User: The target is a DUF1871 family protein from Pseudomonadota: MTTPQVEAVARVLAEWNPLGDAAKKVTDLDGYRVEAADIVFGLKIRGDSVSLEKHVMDVLNQAFELKLDPQSCAGPAKKIAAVLAEKD

The starting nanobody, numbered sequentially along its chain, is: EVQLVESGGGVVQPGGSLRLSCAASGFTVSDHGMSWVRQAPGKGPEWVSAIAMGTGITYYADSVKGRFTISRDNSKNTLYLQMNSLRPEDTALYYCAKDFSPYDPSDGYISSQGTLVTVSS

This is the structural model for those sequences.
């Protein structure tokens, strides 16, 4: 599933590349489009009940078993908020 | 043709358990966000639980946290809702939905017809 919002979020995730070199080992990473879709979907569910950086952290930590903290997600979260605001 | 067919409803005593199933055809459940929604008699729809597409992260309404578990079996293209510690206020018509958004229900989604769960002594 690919929408303009998902594509924009995926570009932010790919630029950030939280997996680093390990990204080359992930089968069907597809430019983080699955994770981007889940971020967009989860925002529709959680709304304002969670900060965007914590939401991004939650999705990526679960998807890849990472140990990101909210601080490390703050930069990408700010970019995600900006791109989602532009697509409105 | 895209279809969702649910089953597993019935009558159960307070404290009991039920497992609802939702079989999908015409699309792959793991390619979409999937939800369970319920509607009690005389009330509007209430979102219950959701599972994100590829990552499988799960979400729950506060009223069901710790009692209900959403899951999916991709080999059977089927979504499940395990309901434990059922209470009379859980009585409702339960249906599954593809791409449901509780903040924007007009955003287009497909749902099943629903299966009745009655919790009573």
């Amino acid at each position: 599933m690919t929408t303009p919002q998902v594509e924009a979020v995926a570009r932010v995730l790919a630029e950030w590349n939280p997996l680093g070199d390990a990204a080359k080992k992930v089968t069907d990473l597809d430019g983080y489009r699955v994770e981007a879709a889940d971020i967009v979907f989860g925002l529709k569910i959680r709304g304002d009940s969670v900060s965007l950086e914590k939401h991004v952290m939650d999705v990526l930590n679960q998807a890849f078993e990472l140990k990101l903290d909210p601080q490390s997600c703050a930069g990408p979260a700010k970019k995600i908020a900006a791109v989602l605001a532009e697509k409105d | 043709e895209v279809q969702l067919v649910e089953s597993g409803g019935g009558v159960v005593q307070p404290g009991g358990s039920l497992r609802l199933s939702c079989a999908a055809s015409g699309f792959t459940v793991s390619d979409h966000g999937m939800s369970w929604v319920r509607q009690a008699p005389g009330k509007g729809p209430e979102w219950v639980s959701a599972i994100a597409m590829g990552t499988g992260i799960t979400y729950y309404a506060d009223s069901v946290k710790g009692r209900f578990t959403i899951s999916r079996d991709n080999s059977k293209n089927t979504l499940y809702l395990q309901m434990n510690s059922l209470r009379p206020e859980d009585t409702a018509l339960y249906y599954c939905a593809k791409d449901f958004s509780p903040y924007d229900p007009s955003d287009g989604y497909i749902s099943s017809q629903g299966t009745l769960v009655t919790v009573s002594s």

Reply: All structures and outcomes discussed here are computed predictions, so real binding may differ.

User: What do D31->I and M53->R do to the nanobody?

Reply: This mutant ranks worse than the starting design, which remains the parent sequence. Binder D31 only grazes target M1, whereas binder M53 rests against target M1 and A37 and hydrogen bonds through its backbone to target D38. The mutant has no reliable placement, so its contacts are unknown and neither substitution can be singled out.

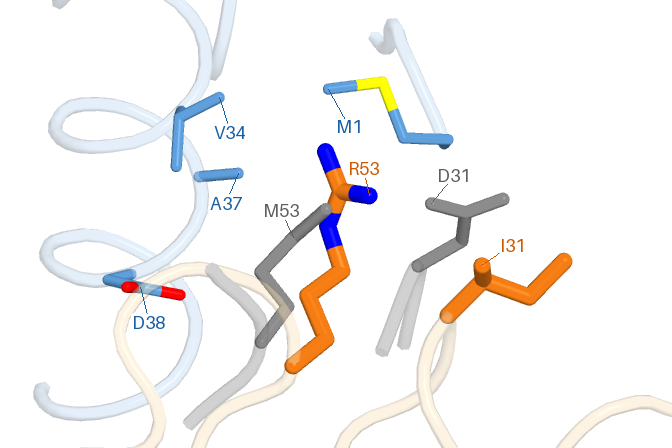
M53->R and D31->I near target M1, V34, A37 and D38, with old side chains gray, new ones orange and target residues blue. Each close-up shows one of several predicted models, with close polar atoms joined by dashes; the description keeps to bonds found in a majority of the models.

User: What about D31->G with Y59->R?

Reply: The pair gives a poorer predicted binder. In the parent sequence, Y59 lies against target G42, I45 and R46. Arginine removes the aromatic ring and may bring a positive charge near target R46, though the mutant's position is uncertain and D31->G could contribute.

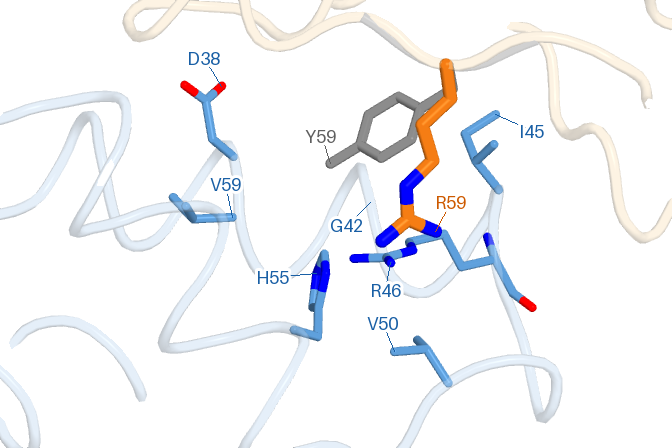
Y59->R overlaid on the parent's pose, with target residues including G42, I45 and R46.

User: How do G33->L and G56->L fare?

Reply: They rank worse, with no dependable complex predicted. Binder G33 originally brushes target F41, and binder G56 brushes target D38 and Q62. Glycine fits tight spaces and unusual backbone turns, so leucine may be hard to accommodate at one or both sites.

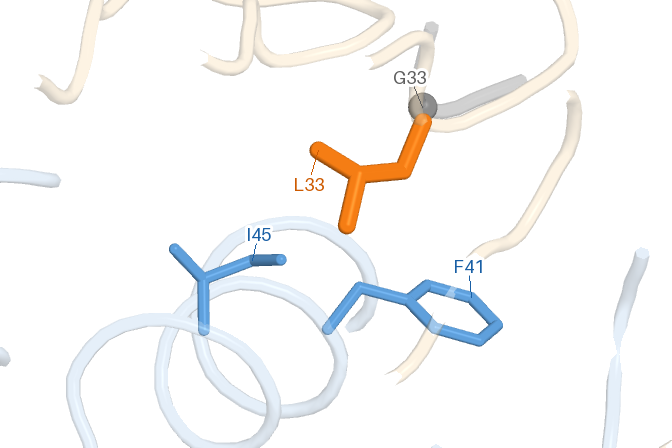
G33->L beside target F41 and I45.

User: And M53->E together with P102->I?

Reply: That mutant ranks far worse and cannot be placed with confidence. Glutamate may put a negative charge near target D38, while isoleucine replaces a proline that touches target I45 and probably stiffens the binder's loop. Either could account for the drop.

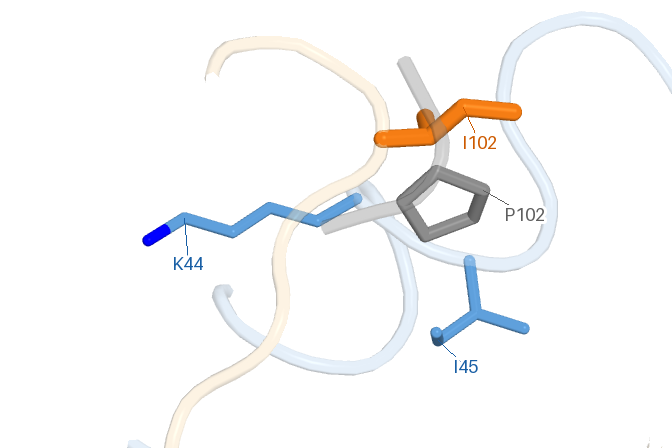
P102->I superimposed on the parent's pose, near target K44 and I45.

User: What happens with I57->L and T58->A?

Reply: The ranking is about the same, so the parent sequence stays. Binder I57 contacts target Q62, and leucine adds target D58 and V59. Alanine loses the threonine's faint touch on target Q62, while binder M53 picks up target F41. Extra contacts alone do not guarantee a better ranking.

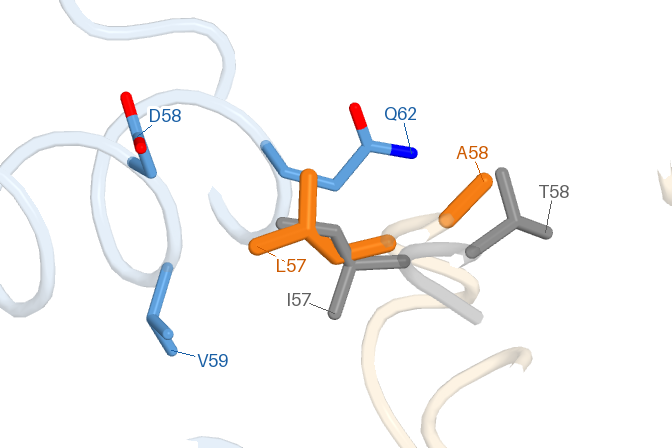
I57->L and T58->A with target D58, V59 and Q62.

User: How does D31->E with Y59->N compare?

Reply: It is a far poorer predicted binder, with no trustworthy pose. Glutamate keeps the negative charge at binder position 31, at the edge of the site. Asparagine is the more drastic change, probably too small and polar to cover target G42, I45 and R46 as tyrosine does.

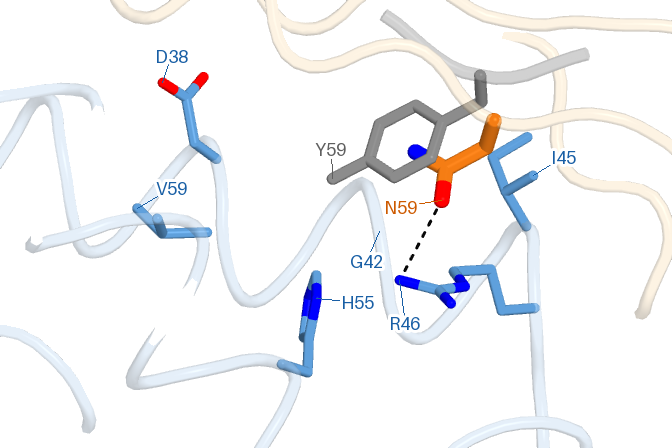
Y59->N among target residues including G42, I45 and R46.

User: What comes of G33->Y and G54->W?

Reply: Together they rank worse. In the parent sequence, G33 just reaches target F41, and G54 skims target V34 and D38. Large rings could crowd this close approach, but the mutant's geometry is too uncertain to confirm that.

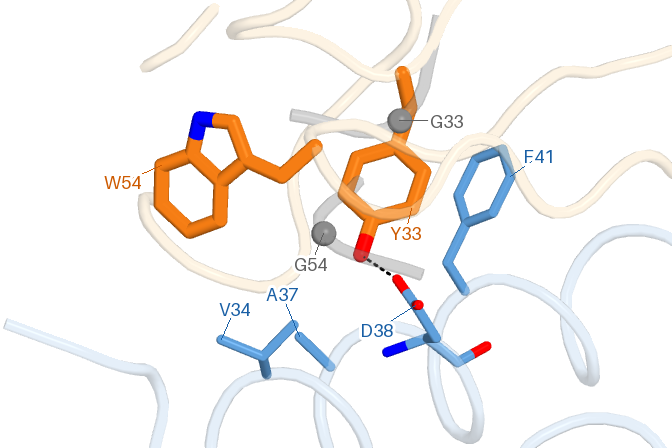
G33->Y and G54->W near target V34, A37, D38 and F41.

User: What does Y59->E do alone?

Reply: It ranks far worse, which shows that binder position 59 matters in its own right. Tyrosine's packing against target G42, I45 and R46 gives way to an unresolved binding mode. Glutamate might seem a natural partner for target R46, but this patch apparently prefers a broad, uncharged ring.

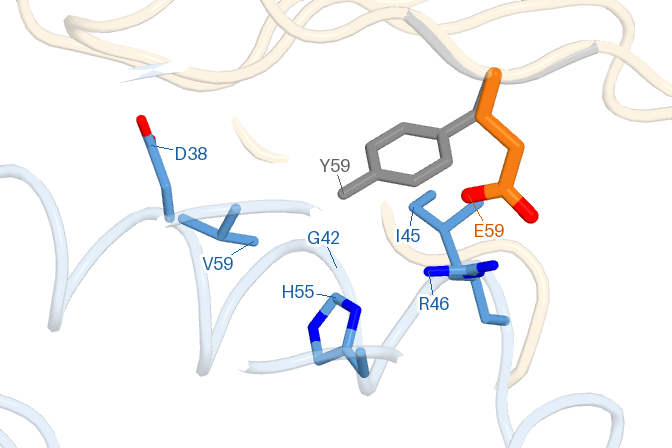
Y59->E overlaid on the parent's pose, with target residues including D38, I45 and R46.

User: And Y59->D combined with S101->D?

Reply: The result is again a far poorer predicted binder. Binder S101 sits against target K44, so both aspartates replace residues next to positive charges, yet no convincing complex emerges. Losing the tyrosine may be explanation enough, leaving the effect of S101->D unknown.

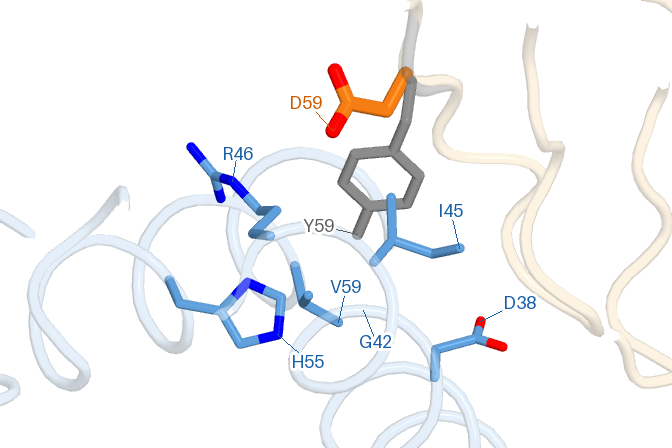
Y59->D mapped onto the parent's pose, with target residues including G42, I45 and R46.

User: How does G33->F do by itself?

Reply: It ranks worse and has no reliable pose. Glycine's light contact with target F41 might suggest room for aromatic stacking. However, this result and the mutants carrying leucine or tyrosine here are all consistent with too little space for a bulky side chain.

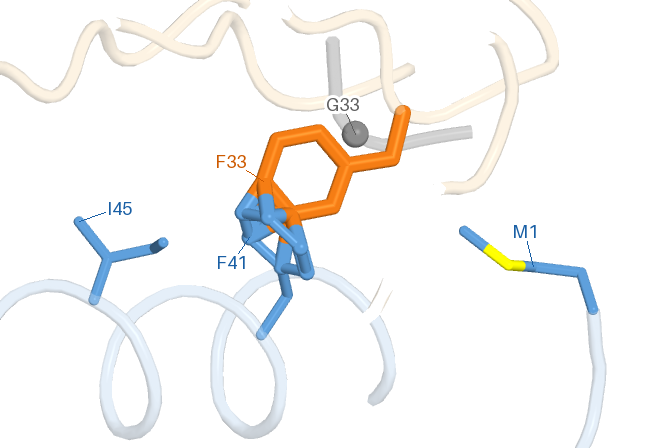
G33->F with target M1, F41 and I45.

User: What about S101->Y?

Reply: The mutant ranks roughly level with the parent sequence and is not carried forward. Tyrosine keeps serine's contact with target K44 and adds target F41, which binder Y59 now touches too. Position 101 evidently has room for a large side chain, although this ring brings no clear benefit.

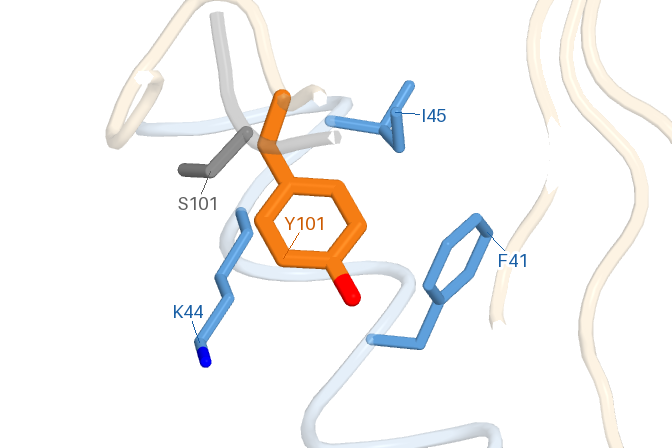
S101->Y beside target F41, K44 and I45.

User: What is the effect of D31->S?

Reply: It yields a better predicted binder, which becomes the parent sequence. Aspartate only grazes target M1 and serine makes no consistent target contact, so the contacts at this position do not explain the gain. The earlier substitutions here each came with a second change that could have masked their own effect.

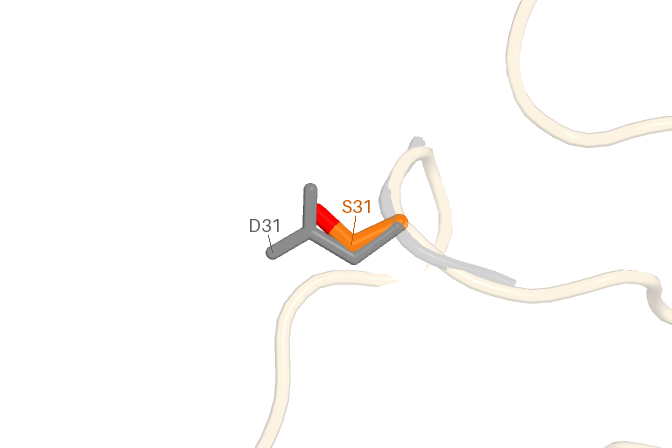
D31->S, with no target residue near enough to be drawn.

User: On that parent sequence, what do I57->Y and Y59->Q do?

Reply: They rank far worse, and the mutant's placement is uncertain. In the parent sequence, I57 nestles against target V59 and Q62, while Y59 covers target G42, I45 and R46. Glutamine probably cannot replace that flat ring, and added bulk at binder position 57 may also cost something.

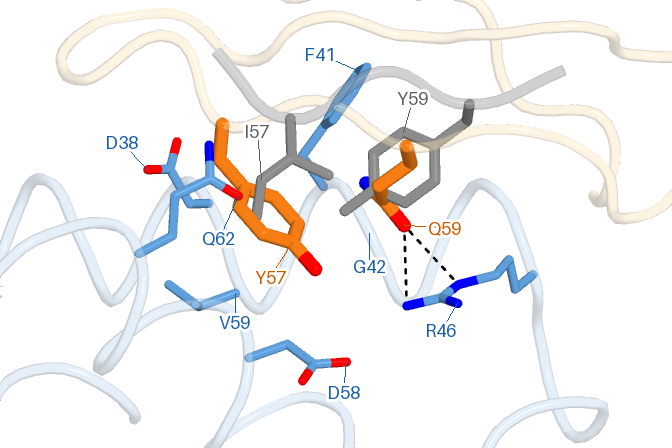
I57->Y and Y59->Q among target residues including G42, R46, V59 and Q62.

User: How about G54->R with P102->L?

Reply: This is a far poorer predicted binder. In the current parent sequence, the G54 backbone hydrogen bonds to target D38, whereas arginine leans on target V34 instead. At binder position 102, proline's packing against target I45 is exchanged for a hydrogen bond between the backbones of leucine and target K44. The new contacts seem not to repay those lost, though the two effects cannot be separated.

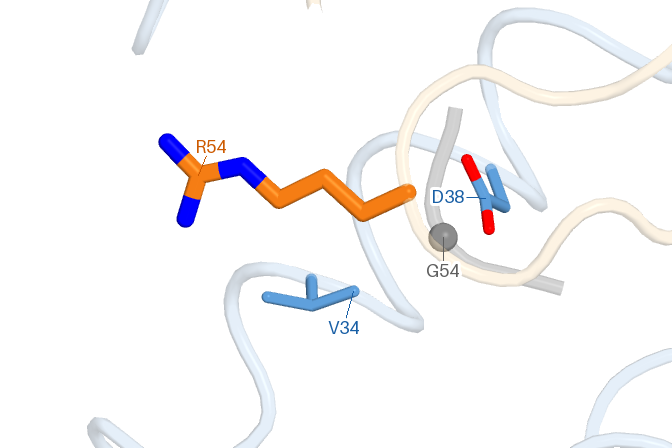
G54->R near target V34 and D38.

User: Where do Y59->T and F100->I land?

Reply: They rank far worse, without a credible bound arrangement. Binder F100 makes only glancing contact with target F41 and I45, though it might support its own loop. Threonine is probably too short to span target G42, I45 and R46, in keeping with the decline of every mutant that replaces binder Y59.

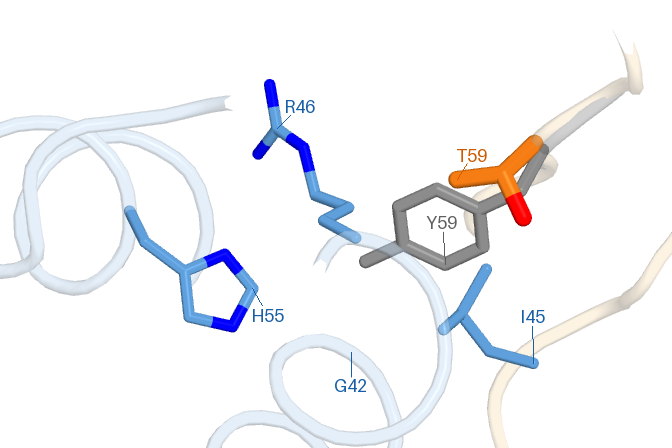
Y59->T superimposed on the parent's pose, with target G42, I45, R46 and H55.

User: What do G56->A and S101->M give?

Reply: This mutant ranks far better and becomes the parent sequence. Neither glycine nor alanine at binder position 56 holds a steady contact with the target. Methionine keeps serine's contact with target K44 and extends to target F41 and I45, while binder D104 gains packing and a salt bridge with target K44. A flexible, nonpolar chain may fit this patch better than tyrosine, which reaches F41 but not I45. Alanine could also help by steadying its loop, so the credit belongs to the pair.

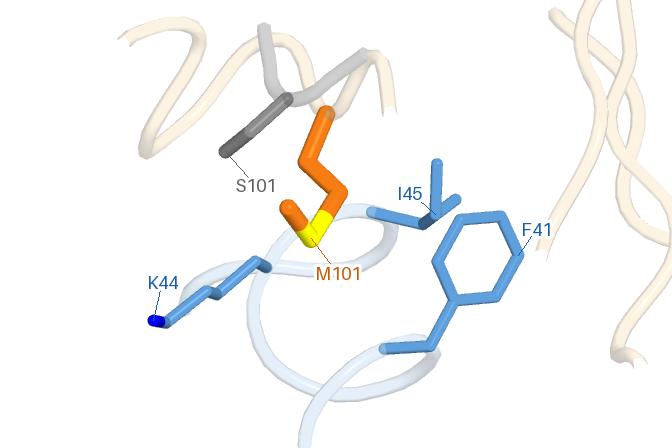
S101->M beside target F41, K44 and I45.

User: Which design ranks best overall?

Reply: The one carrying D31->S, G56->A and S101->M, which ranks far better than the start and has a confidently predicted interface: EVQLVESGGGVVQPGGSLRLSCAASGFTVSSHGMSWVRQAPGKGPEWVSAIAMGTAITYYADSVKGRFTISRDNSKNTLYLQMNSLRPEDTALYYCAKDFMPYDPSDGYISSQGTLVTVSS

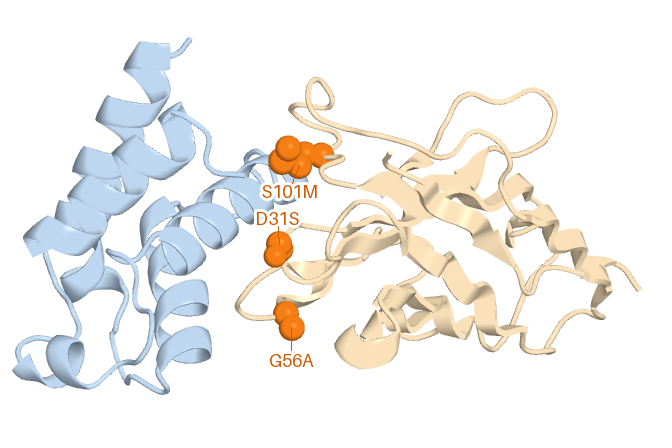
The final complex, with the target pale blue, the binder pale orange and side chains that differ from the start as orange spheres.

User: What does this target want from a binder?

Reply: The predictions favor nonpolar and aromatic cover around target F41 and I45. Binder A50 and M101 touch both, while binder W47, Y59, P102 and Y103 gather around I45. Tyrosine at position 59 has the strongest support, and a flexible hydrophobic side chain appears to suit position 101.

Polar contacts flank this patch. Target D38 takes hydrogen bonds from the backbones of binder M53, G54 and T55 and from the T55 hydroxyl, with binder A52 packed against it and the aliphatic binder I57 nearby on target V59 and Q62. Target K44 pairs with the acidic binder D104 and the backbone of binder Y103.

The modelled results also favor small residues on the binder's loops: serine at 31, glycine at 33 and 54, and alanine at 56 alongside M101. They argue against replacing Y59 with charged or smaller polar residues, or adding bulk at 33. Changing binder M53, G54 or P102 also looks unfavorable, although that evidence comes only from paired substitutions.